# Designing a minibinder for a YbjN domain-containing protein

Target, a YbjN domain-containing protein from Maritimibacter: MSRKVIAAVLAILAAPALAQEQKSLESKPLDAPASVQAPMSDRVIASDPQTFVAFFEDAGMPARLTEDTVGDPLVEYRSNGDKMSLFFYDCEDNVDCQAVQFYAGYRAENVTLETINSWNTDRRFVRSYLTDEGVARIEMDVATSNDGLSTGDFDALLELWLDSVVLFEDHIKW

Starting minibinder, 80 residues: MEKIKITIEFTKEELEELLGDIDPNSKEDRKKVLDFEFDLADETEEILEEKGYVVLPSLSEYKNGKLRFIVEILPRKEDL

Backbone model:
């Protein structure tokens, strides 16, 4: 844990009036996206990332479109308050993407390759791996092509993903 | 109810000290930052909940090599 995080938490605990006067680190708050009524859509399409934003918003999950480090689309959404990310792959010049990837990563102590292998042996759909830095990751890739997926099919995939997040966290004792 | 806002910022140099060099042309390196964002949210929530706070959803923004992380909590009843 960064010393900045620990210090910020401890400073709150030391001052009874911190709520009104807690010093921020000079940055303005993150911009809230404007509330935008998304068009009705019965499909999600990786080449049109806004279709995913609309899907998440319609499902009651706040979402916004942003970019990853290479300029490809990235959709951030919230599930029960937790920020989640949907990456876009197989893009051409940062557009016309052909796949999306549900993603999560956990810096968990004591996760071994055996732990990862047992997950992959016992589970369908969601693959896991361990990075050289000791991060346990799970990913689920979904191709949409330019025909897209129905929102009903994507909803089933999202449910599989969210269930898998819970199961994986239990599997690695998170 | 009045919220308490905690803002934590990491400069490019601070993030790279923690995570190693972050290549802006690597999608993989965005995942390294995202892994850190999740770890921050999880650990911050754990610390604050152990102290009795109700922790609201965190927000984070990674832009231009800098990370801004915001968590909001509700006052504890014993602090009112």
């Amino acid at each position: 844990m960064s010393r900045k995080v620990i210090a910020a938490v401890l400073a709150i605990l030391a001052a009874p009036a911190l709520a009104q006067e807690q010093k921020s680190l000079e940055s303005k708050p993150l911009d809230a996206p404007a509330s935008v009524q998304a068009p009705m859509s019965d499909r999600v399409i990786a080449s049109d990332p806004q279709t995913f934003v609309a899907f998440f918003e319609d499902a009651g999950m706040p979402a916004r479109l942003t970019e990853d480090t290479v300029g490809d689309p990235l959709v951030e959404y919230r599930s029960n308050g937790d920020k989640m990310s949907l990456f876009f792959y197989d893009c051409e010049d940062n557009v016309d993407c052909q796949a999306v990837q549900f993603y999560a990563g956990y810096r968990a102590e004591n996760v071994t390759l055996e732990t990862i292998n047992s997950w992959n042996t016992d589970r369908r759909f969601v693959r896991s791996y361990l990075t050289d830095e000791g991060v346990a990751r799970i990913e689920m890739d979904v191709a949409t092509s330019n025909d897209g997926l129905s929102t009903g099919d994507f909803d089933a995939l999202l449910e599989l993903w969210l269930d898998s997040v819970v199961l994986f966290e239990d599997h690695i004792k998170w | 109810m009045e919220k308490i806002k905690i803002t934590i910022e990491f400069t490019k140099e601070e993030l790279e000290e923690l995570l190693g060099d972050i290549d802006p042309n690597s999608k993989e390196d965005r995942k390294k930052v995202l892994d850190f964002e999740f770890d921050l949210a999880d650990e911050t929530e754990e610390i604050l909940e152990e102290k009795g706070y109700v922790v609201l959803p965190s927000l984070s923004e990674y832009k231009n090599g800098k990370l801004r992380f915001i968590v909001e909590i509700l006052p504890r009843k014993e602090d009112l």

The site combines the target's N-terminal helix with strands and loops that mix aromatic, acidic and basic side chains. All structures and outcomes here are computed predictions, with no assay behind them. Each round tests a replacement in the binder against the working design, the best one so far.

## Round 1

Problem: What does L59→D, from hydrophobic to acidic, do in the binder's second strand?

Solution: The design ranks far better. Leucine only grazes target L30 and R78, whereas aspartate forms salt bridges with target R64 and K83. These probably outweigh its closeness to the acidic target E76, which also loses its bridge to binder R30. D59 is carried forward.

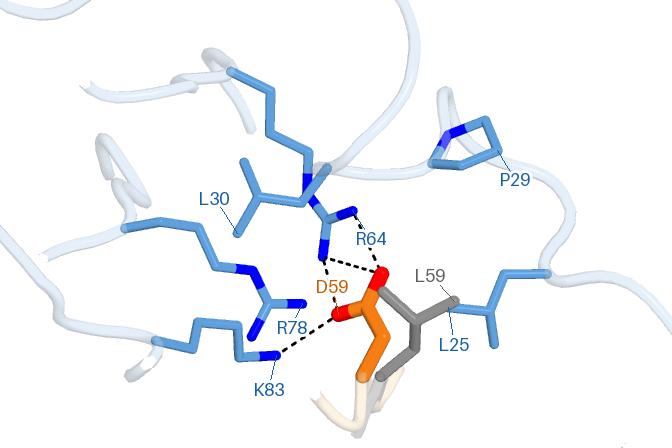
L59→D near target R64, R78 and K83, with the old side chain gray, the new one orange and target residues blue. Here and below, any dashes link polar atoms that lie close in one sampled model; the text goes by what most predictions agree on, which may be fewer bonds.

## Round 2

Problem: How does I8→R fare in the first strand?

Solution: It ranks far worse. Isoleucine rests against target A8; arginine meets target I12 instead, and the binder shifts. This nonpolar stretch of target helix probably suits a charged side chain poorly.

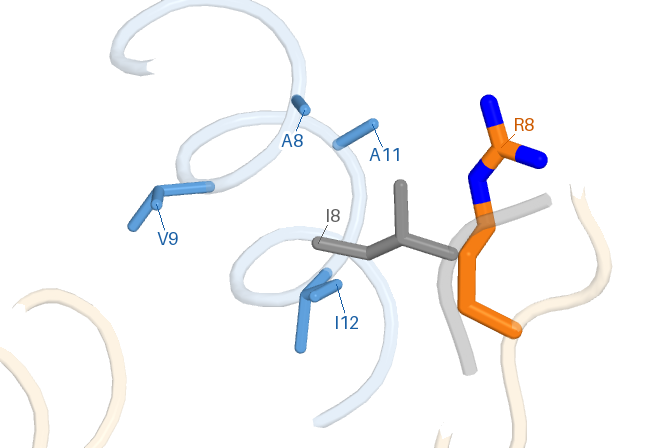
I8→R beside target A8, V9, A11 and I12.

## Round 3

Problem: What follows from E43→Y in the second helix?

Solution: The variant ranks far worse. Glutamate lightly touches target M1 and S2, while tyrosine lies against target I6 and L10 in a shifted pose. The ring may gain its contacts at the expense of the overall fit.

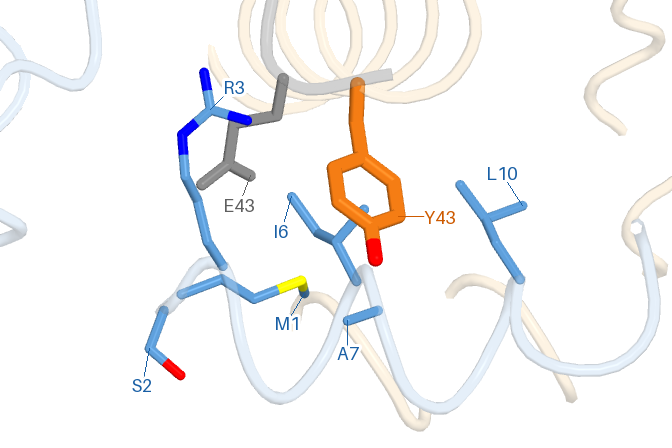
E43→Y with target M1, S2, I6 and L10.

## Round 4

Problem: K27→A shortens a side chain early in the second helix. How does it rank?

Solution: Far worse. Lysine forms salt bridges with target D68 and D72, leans on target F87 and Y89, and hydrogen-bonds to the backbone of target F88. With alanine, the binder cannot be placed reliably, suggesting that this network anchors it.

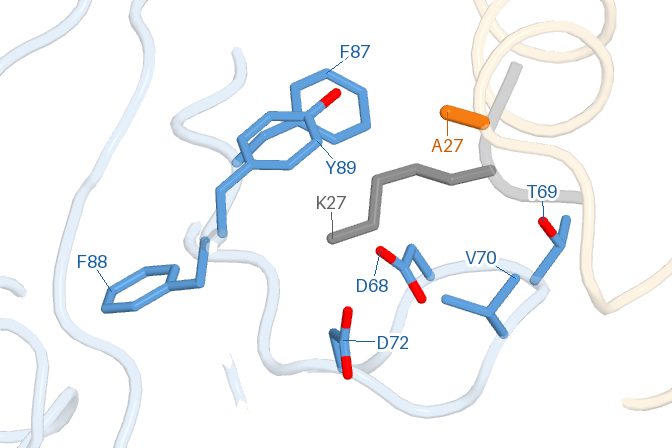
K27→A among target D68, D72, F87, F88 and Y89.

## Round 5

Problem: What happens when D35→Q removes a charge from the second helix?

Solution: The design ranks worse. Aspartate pairs with target R137, hydrogen-bonds to target Y103 and touches target G105, R107 and V135. The longer, neutral glutamine keeps only the V135 contact, so the lost polar interactions are a likely cause.

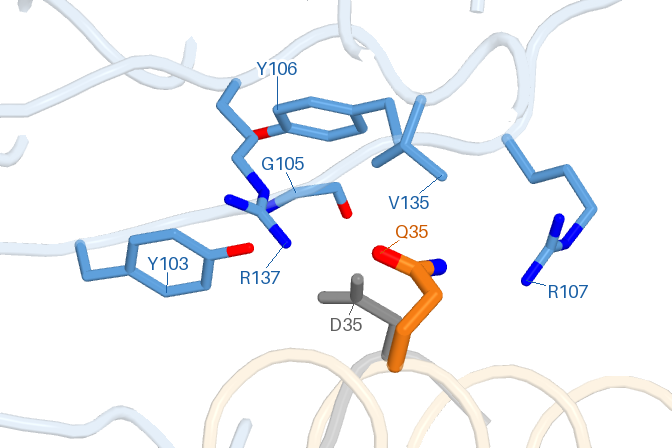
D35→Q near target Y103, V135 and R137.

## Round 6

Problem: How does E43→L, an aliphatic replacement in the second helix, compare with the working design?

Solution: It ranks far worse, and its position on the target becomes uncertain. Since tyrosine also ranks far worse, this position may need a polar or acidic group, although glutamate's faint contacts with target M1 and S2 do not explain so large a drop.

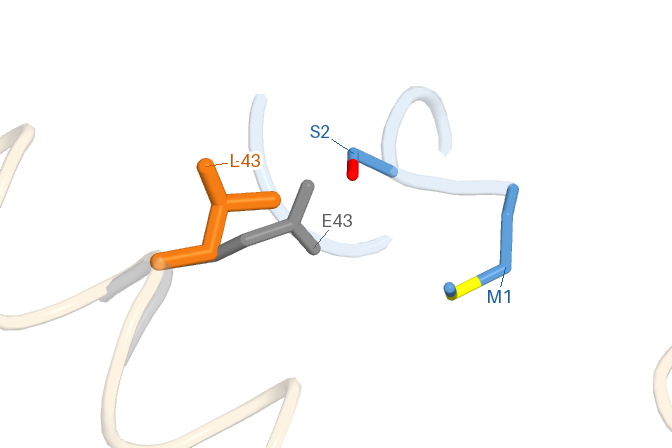
E43→L overlaid on the earlier design's pose, beside target M1 and S2.

## Round 7

Problem: What is the effect of K31→F in the second helix?

Solution: The result ranks far worse. Both side chains contact target F87 and Y103, and the ring also meets target R137. Only lysine, however, hydrogen-bonds to target Y89 and Q101 and pairs with target E139. Its charged tip appears to matter even among aromatic neighbors.

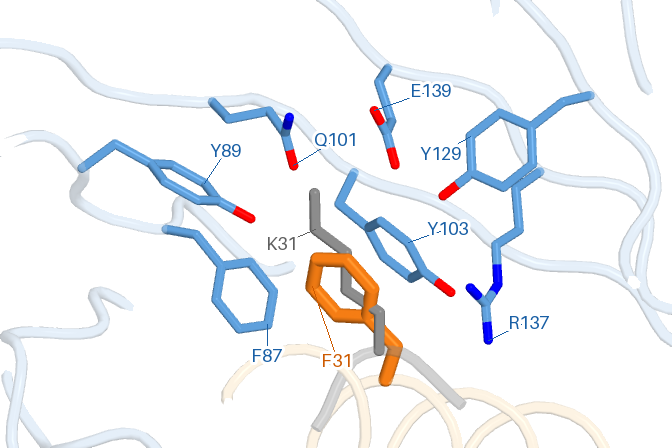
K31→F among target F87, Y89, Q101, Y103, R137 and E139.

## Round 8

Problem: Where does L19→R, in the first helix, leave the design?

Solution: It ranks far worse. Leucine only brushes target R107, and arginine finds no lasting partner. The binder moves, losing contacts that include its S26 backbone hydrogen bond to target T69. Leucine may support the binder's own fold, but its direct contacts leave the cause open.

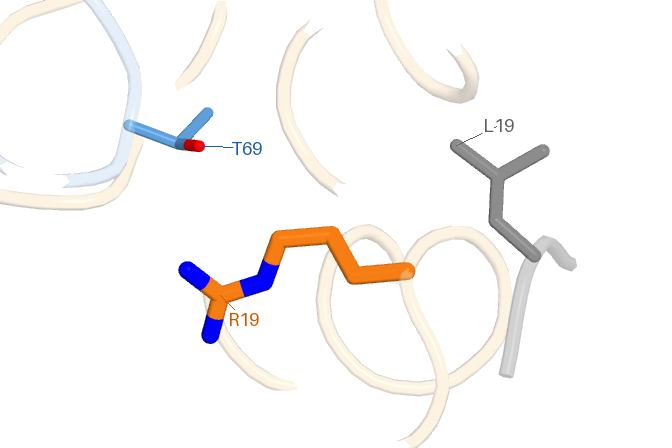
L19→R with the old binder overlaid on the new pose and target T69 drawn.

## Round 9

Problem: L34→F enlarges a hydrophobic side chain in the second helix. What results?

Solution: This replacement ranks worse. Leucine nestles against target F87 and Y103, while phenylalanine contacts target S85 instead. The larger, rigid ring probably cannot occupy the same space.

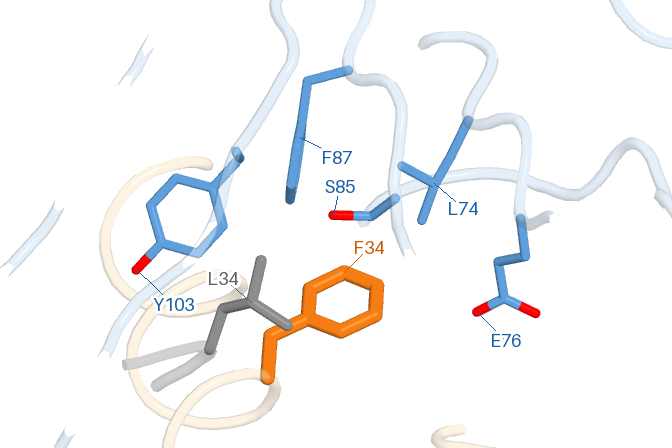
L34→F near target S85, F87 and Y103.

## Round 10

Problem: How does the design respond to D29→A in the second helix?

Solution: It ranks better. Aspartate has no consistent target contact, and alanine just reaches target T69. Elsewhere, binder K32 gains a salt bridge with target E133 and binder K27 meets target V70, while binder D35 loses touch with target R107. Alanine may steady the helix or ease repulsion from acidic target residues. A29 joins D59 in the working design.

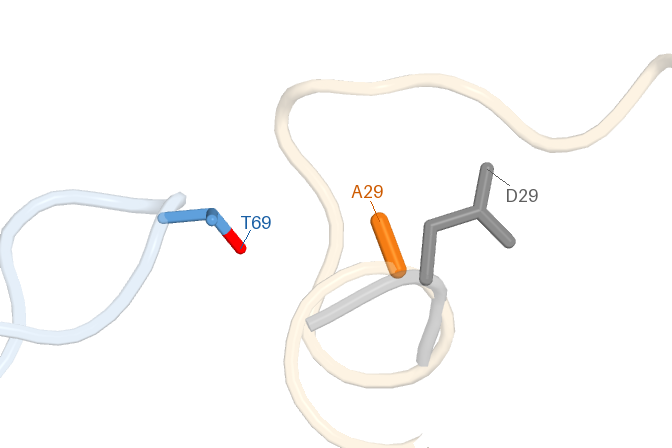
D29→A beside target T69.

## Round 11

Problem: What does E9→D, a shorter acid, do in the first strand?

Solution: The ranking stays about the same. A backbone hydrogen bond to target K4 gives way to a glancing contact, suggesting that this bond contributes little. The working design keeps E9.

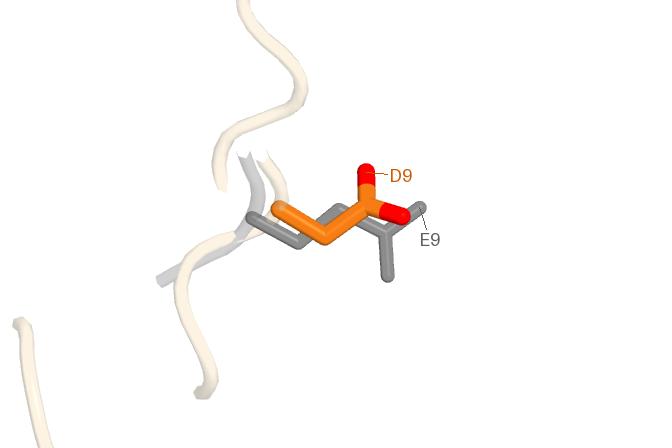
E9→D, with no target residue close enough to draw.

## Round 12

Problem: How does E2→Q fare in the loop at the binder's N-terminus?

Solution: It ranks about level. Glutamate rests on target K23, while glutamine skims target K23 and S24. The charge seems dispensable here, and the replacement is not adopted.

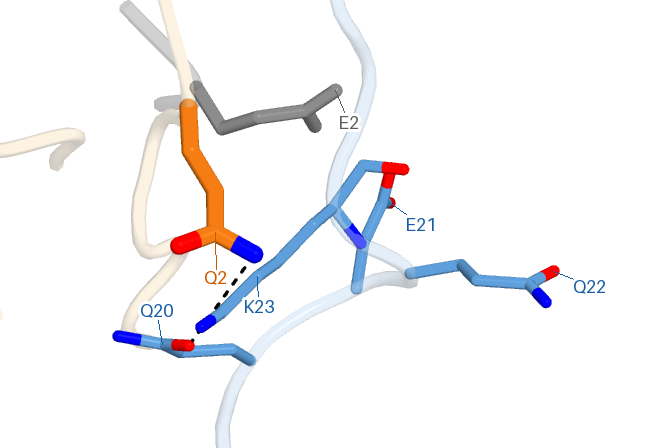
E2→Q near target Q20, E21, Q22 and K23.

## Round 13

Problem: What comes of E28→D in the second helix?

Solution: The rank is essentially unchanged. Both acids form a salt bridge with target R137, whose flexible side chain may accommodate either length. E28 stays in the working design.

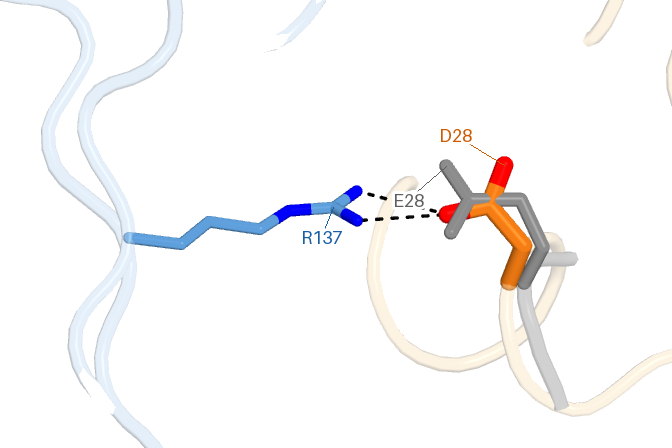
E28→D beside target R137.

## Round 14

Problem: D35→Y puts an aromatic ring in the second helix. How does it compare?

Solution: It ranks far worse. Aspartate engages target Y103, V135 and R137, whereas the tyrosine variant has no dependable pose. Together with the glutamine result, this suggests that the position needs a small, negatively charged side chain.

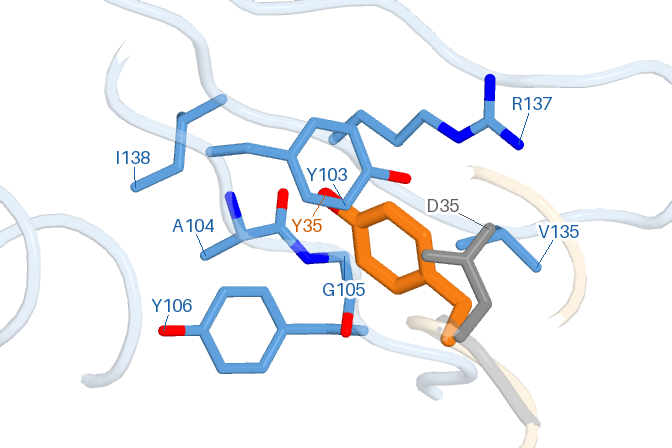
D35→Y overlaid on the earlier design's pose, near target Y103, V135 and R137.

## Round 15

Problem: What happens when R30→K exchanges basic residues in the second helix?

Solution: The design ranks far worse. Both residues lie against target D68, T69 and F87, so the contacts do not explain the drop. Arginine's broad, flat guanidinium group may fit in a way that lysine's amine cannot.

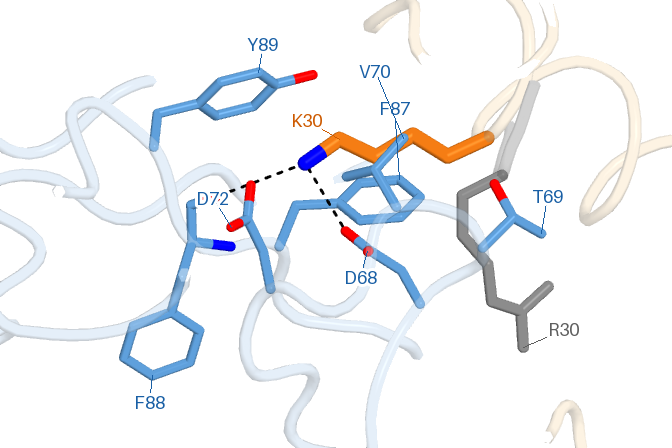
R30→K near target D68, T69 and F87.

## Round 16

Problem: How does F10→L in the first strand rank?

Solution: About the same. Phenylalanine touches target M1 and K4, and leucine meets target V5 instead. Binder F36 also gains contact with target V5, while binder I6, I8 and E9 lose contacts along that helix. The changes may roughly balance, and F10 is kept.

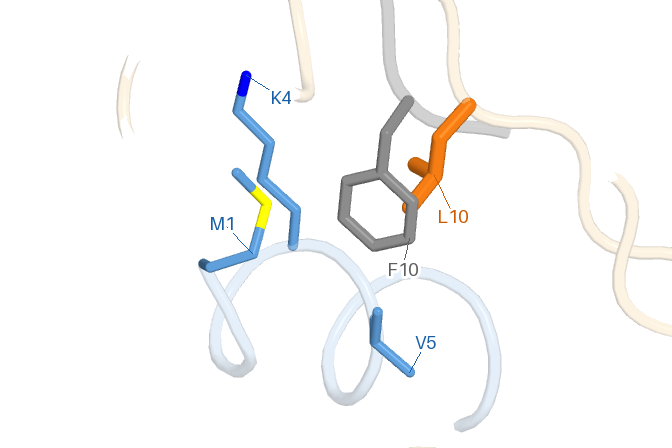
F10→L beside target M1, K4 and V5.

## The final design

The best design overall carries L59→D/D29→A. It ranks far better than the start, and its interface is predicted with confidence.

Final sequence: MEKIKITIEFTKEELEELLGDIDPNSKEARKKVLDFEFDLADETEEILEEKGYVVLPSDSEYKNGKLRFIVEILPRKEDL

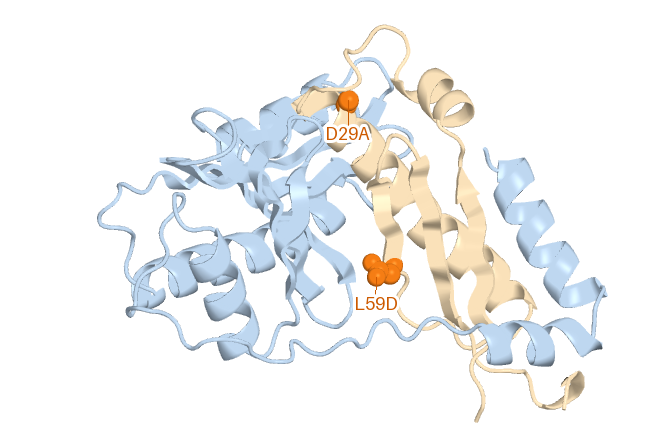
The whole final complex, with the target pale blue, the binder pale orange and the side chains from L59→D/D29→A as orange spheres.

## What this target wants from a binder

The predictions favor a second helix that matches the target's strands in both charge and shape. Binder positions 27 and 31 call for lysines, the first reaching target D68 and D72, the second target Y89, Q101 and E139. Binder position 30 prefers arginine to lysine, position 34 suits leucine against target F87 and Y103, and position 35 suits aspartate facing target Y103 and R137.

Around this core, the predictions favor aspartate at binder position 59, among target R64, R78 and K83, and alanine over aspartate at binder position 29. They also favor keeping the binder's hydrophobic I8 and L19 and its acidic E43. Binder positions 2, 9, 10 and 28 tolerate the conservative replacements tried.

The binder changes to avoid, by these predictions, are removing the charge at 27, 31 or 35, putting phenylalanine at 34, placing arginine at 8 or 19, and giving 43 a large hydrophobic side chain.